Client: The target is SsgA, a sporulation and cell division protein from Cellulomonas: MSETGATPVLTSADCVLVRTSATVATTVHREGAHLVVHFLQPGGVTRWMWPCEVVAAALRHPGTVSGDDAVHVVADPDTADLVVTLDGAEGSVLLAVPGDAVRTALSR

The starting design is an 82-residue minibinder: MSEASFERFLKELEEAWEEEKKGGDPYERILQIIDEKFREIASKDPDELYEWIFAVFRAAKNGNPYMRYVVRYVFIFLRRRQ

Predicted starting complex, target first:
């Protein structure tokens, strides 16, 4: 049985699927060296793990793309909001992510 | 998306950047090249535009300093479409 005294503090955000302009309800929280991202959709919840160092590097160097083969993160130099590409088996997704939510999650 | 077309686009950007070393201001020329290409793609095949955005981000990860201007343009372009 796990001790739940470290219940994660979830940060809520609305991400945008860039291709369709659709809004995706999202929660972000930190678990160790990763940000755990949940996309809340009518068909269920999609879970991603983004390395904190990938995201933090993107925030430190706006306009510079950070990431690996599955996930690219780049911060807007003017607003510090993020664009994230998620490359999965059924295709690629381009996502706009509020920078404030990510910064909050990283600080916790 | 034609990879040959994307490679020609990158070459044009690189050539514009190298002109900066000769005392010009390459920023305006780089923006013009990007804007013309993205407007062309958007008018012909809007879905191809997102393939180009993915290709830009992949190229920028390992790319030259001028790719920052391309990435910045992508953000401006995306904000206009929101």

How does it sit?

Consultant: Its third and fourth helices lie across the target's strands and adjoining loops. Binder Y50, F54, F57 and F75 cover a largely hydrophobic patch including target V65, V74, V83 and L94. Binder D47 forms a salt bridge with target R19, R72 with target D78, and R79 with target D76 and D78. All structures and binding effects here are computed, not measured, and may be mistaken.

Client: Would Y50W, F57V, K61W and Q82L together change binding?

Consultant: Yes, predicted binding is weaker, with no reliable placement. Binder F57 covered target V65, V74, V83 and T85, while K61 hydrogen-bonded to target G67's backbone. Shrinking one and enlarging the other may spoil the fit.

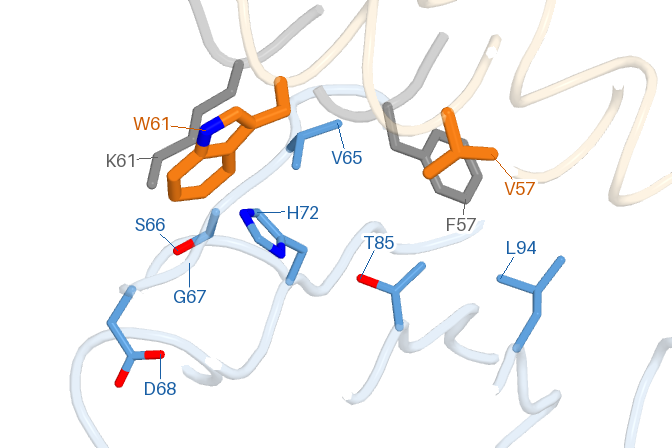
K61W and F57V near target V65, G67 and T85, with old side chains gray, new ones orange and target residues blue. Dashes in these pictures mark polar contacts in a single prediction; a bond that most other predictions lack is treated as absent in the text.

Client: Is it correct that F54M with F75L outperforms the start?

Consultant: Correct, by a wide predicted margin, making it the incumbent. Binder M54 keeps target T85, S92 and V93; L75 keeps target V74, D76 and V83. Binder L78 now reaches target L94, although K61 loses its hydrogen bond. Replacing rigid rings may let the helices settle better, but neither mutation earns separate credit.

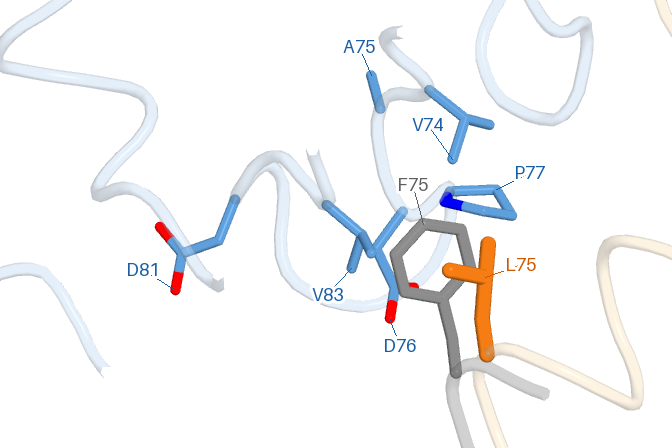
F75L beside target V74, D76 and V83.

Client: What's the likely effect of K61E, R68A, V71M and L78N?

Consultant: Likely a large loss, with no dependable pose. Binder V71 touched target V65, and L78 touched target L94. Polar asparagine is probably a poor replacement against that leucine.

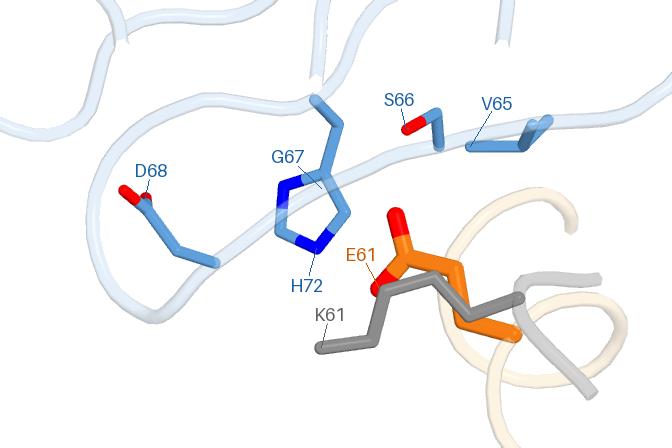
K61E, overlaid on the earlier pose, near target G67 and H72.

Client: Consider D47Y, F57T, R68W and R79K. Do they raise, lower or preserve binding?

Consultant: They lower it sharply in the prediction, leaving the pose uncertain. Tyrosine cannot replace binder D47's salt bridge to target R19, and threonine offers the target's valines much less hydrophobic surface than F57. Either could matter.

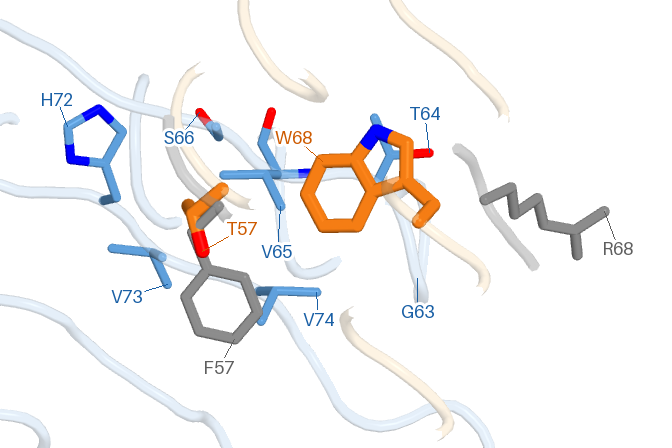
F57T and R68W, overlaid on the earlier pose, near target G63, V65 and V74.

Client: Would D47P, K61L, R72E and L75Y make any difference?

Consultant: Yes, modelled binding is much weaker, without a credible pose. Binder D47's charge disappears, and R72E puts an acid where arginine paired with target D78, plausibly turning attraction into repulsion.

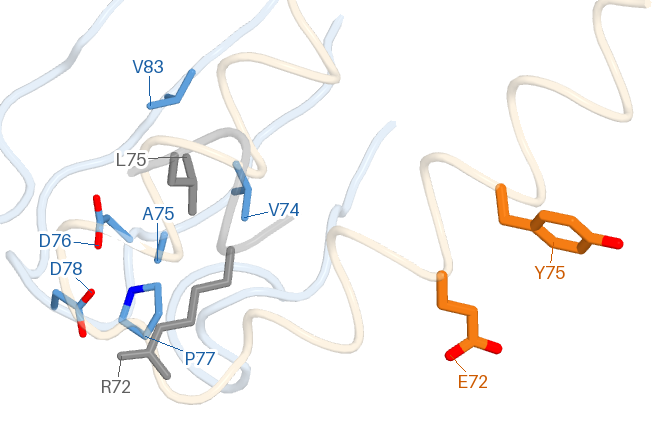
L75Y and R72E, overlaid on the earlier pose, near target V74, D76 and D78.

Client: Does the D47N, Y50K, R58E and L75F design outperform the incumbent?

Consultant: No, it is predicted to underperform badly, with no settled placement. Binder D47 and Y50 both met target R19. Neutralizing the first and making the second positive could repel that arginine, obscuring any effect of restoring F75.

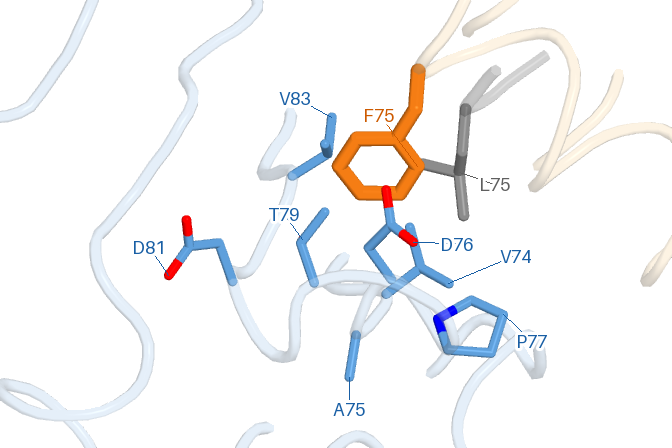
L75F, overlaid on the earlier pose, near target V74, D76 and V83.

Client: What should we expect from F57I?

Consultant: Likely a gain, and it becomes the incumbent. Binder F57 touched target V65, V74, V83, T85 and L94; isoleucine retains only V65. Meanwhile, binder R58 gains a hydrogen bond to target S92. The smaller side chain may let its neighbors seat better, despite covering less itself.

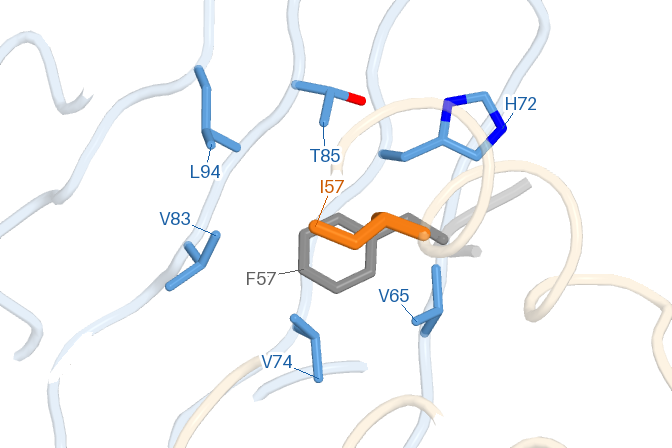
F57I among target V65, V74, V83 and T85.

Client: Consider P46E, A60G, K61A and V71I. Does binding rise, fall or hold?

Consultant: It rises in the prediction, so all four carry forward. Binder A61 trades lysine's contacts with target G67 and H72 for V65, which I71 also touches and G60 only grazes. E46 makes no lasting contact. Compact nonpolar groups may suit that valine, though individual contributions are unresolved.

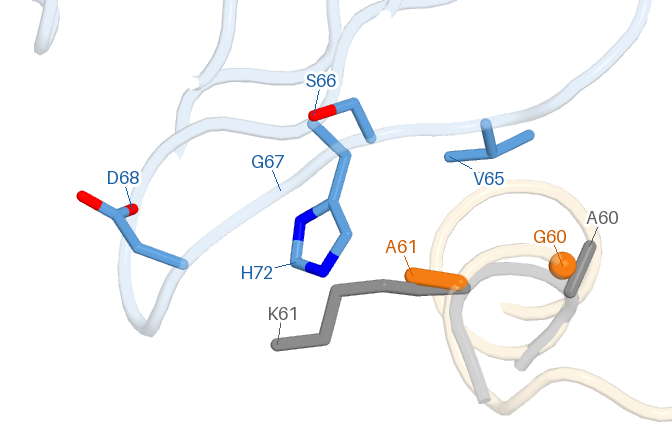
K61A and A60G near target V65, G67 and H72.

Client: Would I57A with A61G alter binding?

Consultant: Yes, it is expected to be far weaker, and no trustworthy pose emerges. Both binder residues rested against target V65. Trimming them probably leaves a gap, and another glycine may loosen the helix.

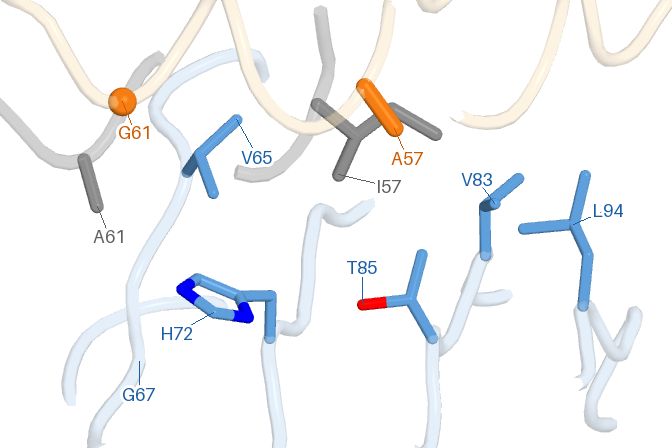
I57A and A61G around target V65.

Client: Is it correct that I71K outperforms the incumbent?

Consultant: Incorrect; its predicted binding is far poorer. The binder's lysine leaves target V65 and forms salt bridges with target D76 and D78, while binder A61 also loses V65. The new charge pairs apparently cannot repay the lost hydrophobic contact.

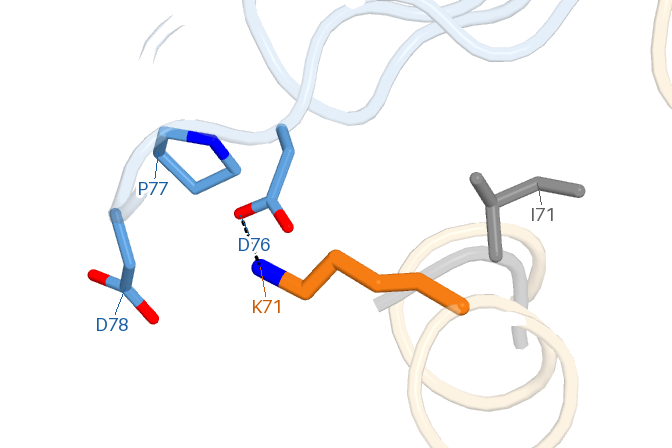
I71K near target D76 and D78, with the old binder overlaid on the new pose.

Client: What's the likely effect of R72I, L75M, L78I and R79A?

Consultant: Likely a steep loss. Binder M75 still touches target V74, and I78 shifts from target L94 to V18 and V83. However, both arginines' salt bridges to the target's acidic loop vanish, which is the most plausible cause.

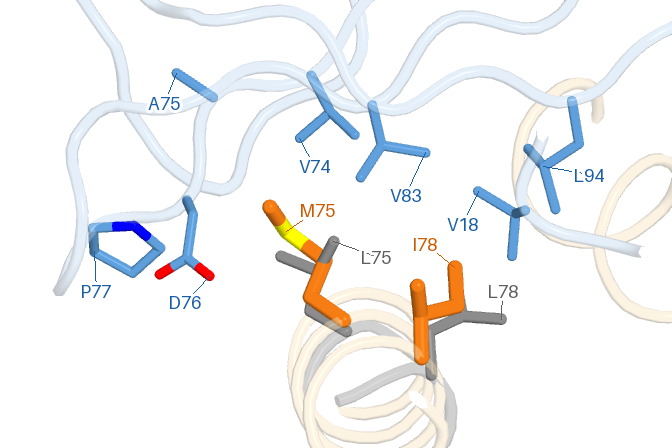
L75M and L78I near target V18, V74, V83 and L94.

Client: Consider E51R, R58T, A61T and R72Y. Which way does binding go?

Consultant: Far down, by prediction. Binder T58 keeps target H72 but loses arginine's salt bridge to D87 and hydrogen bond to S92. Binder Y72 hydrogen-bonds to target D78, perhaps a poor substitute for a charge pair. T61 still touches target V65.

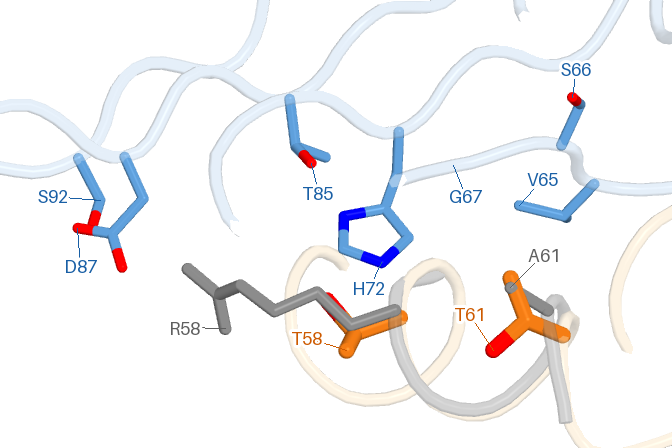
R58T and A61T near target V65, H72, D87 and S92.

Client: Would D47Q, E51W, R72Y and Q82S leave binding any different?

Consultant: Yes, computed binding is much weaker, and the pose changes. Binder Y72 now lies against target V74, D76 and V83. The salt bridges from binder 47 and 72 disappear, as does Q82's hydrogen bond to target V18's backbone. These peripheral links may help hold the orientation.

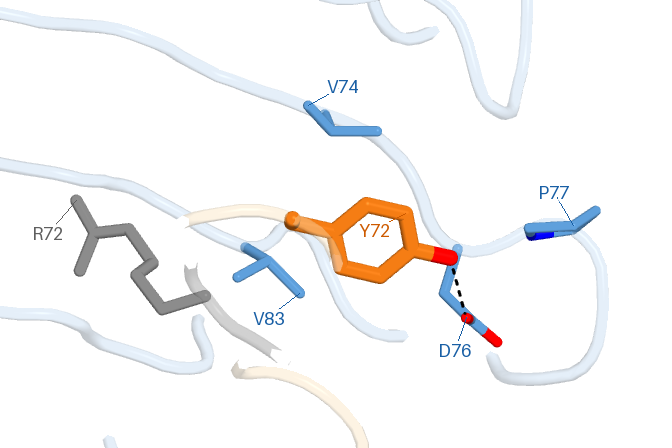
R72Y near target V74, D76 and V83, with the old binder overlaid on the new pose.

Client: Does R68P with I76R beat the incumbent?

Consultant: No, predicted performance is on par, so the incumbent stays. Neither binder position had a persistent target contact; afterwards, P68 merely brushes target G63 and R76 still makes none. That probably explains the tolerance.

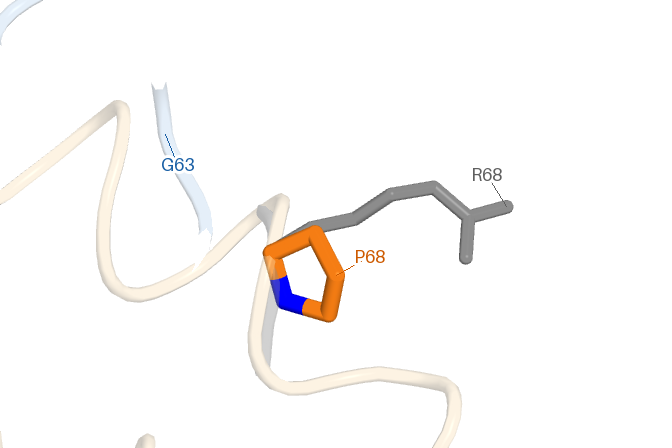
R68P beside target G63.

Client: What would Y50R with L75I likely do?

Consultant: Likely cause a large loss, with no convincing pose. Binder Y50 lay against target R19 and L94, so arginine there risks repulsion. Isoleucine branches nearer the backbone than L75 and may fit differently against target V74 and V83.

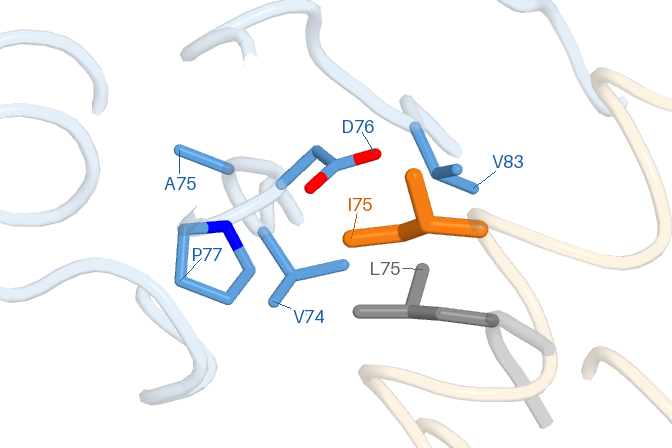
L75I near target V74, D76 and V83.

Client: Consider D47Y, M54Y, I57M and R58Q. Do they raise, lower or preserve binding?

Consultant: They lower predicted binding greatly, and the placement is unresolved. The binder gives up the charges that paired with target R19 and D87, while Y54 may crowd the strand where methionine rested.

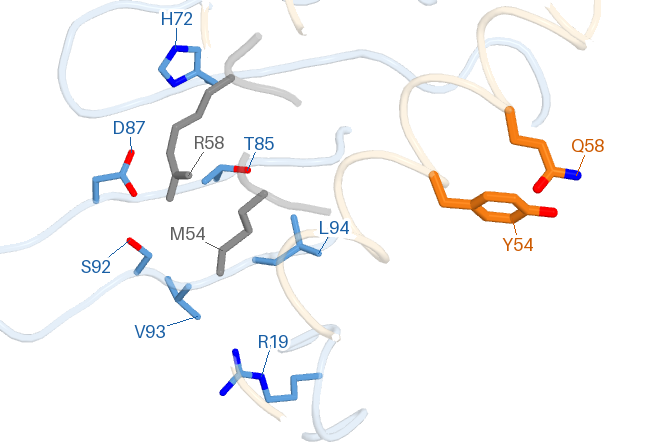
M54Y and R58Q, overlaid on the earlier pose, near target D87, S92 and L94.

Client: Would I30V, M54F, G60A and R72L change binding?

Consultant: Yes, it is modelled as far weaker. Binder F54 touches the same target residues as methionine, A60 meets target V65, and V30 stays off the interface. Binder L72 touches target P77 but loses the D78 salt bridge, a reasonable suspect, though never isolated.

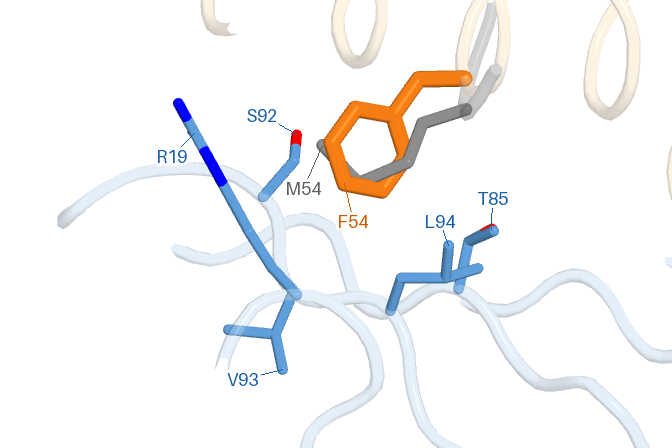
M54F against target T85, S92, V93 and L94.

Client: Which design is best overall?

Consultant: The one carrying P46E, F54M, F57I, A60G, K61A, V71I and F75L. It has a confidently modelled interface and is predicted to bind far better than the start: MSEASFERFLKELEEAWEEEKKGGDPYERILQIIDEKFREIASKDEDELYEWIMAVIRAGANGNPYMRYVIRYVLIFLRRRQ

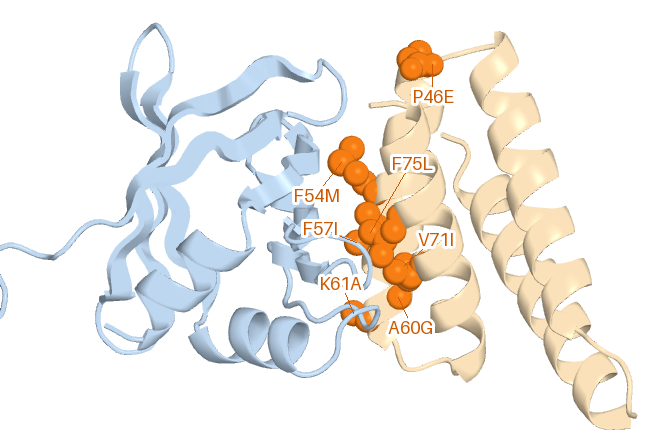
The final complex, with the target pale blue, the binder pale orange and side chains differing from the start as orange spheres.

Client: What does this target want from a binder?

Consultant: The predictions favor a nonpolar center of moderately sized side chains: binder M54 on the target strand from S92 to L94, I57, A61 and I71 around target V65, L75 against V74 and V83, and L78 against L94. Isoleucine over phenylalanine at 57, and isoleucine over lysine at 71, have direct support; other preferences are inferred from combined mutations.

Around that center, they favor complementary charges: binder D47 for target R19, R58 for D87, and R72 and R79 for the loop bearing D76 and D78. Binder Y50 covers target R19 and L94, and Q82 hydrogen-bonds to V18's backbone. They argue against removing those charge pairs, placing positive charge at binder 50 or 71, or trimming 57 and 61 together, and give no reason to put rings back at 54, 57 or 75.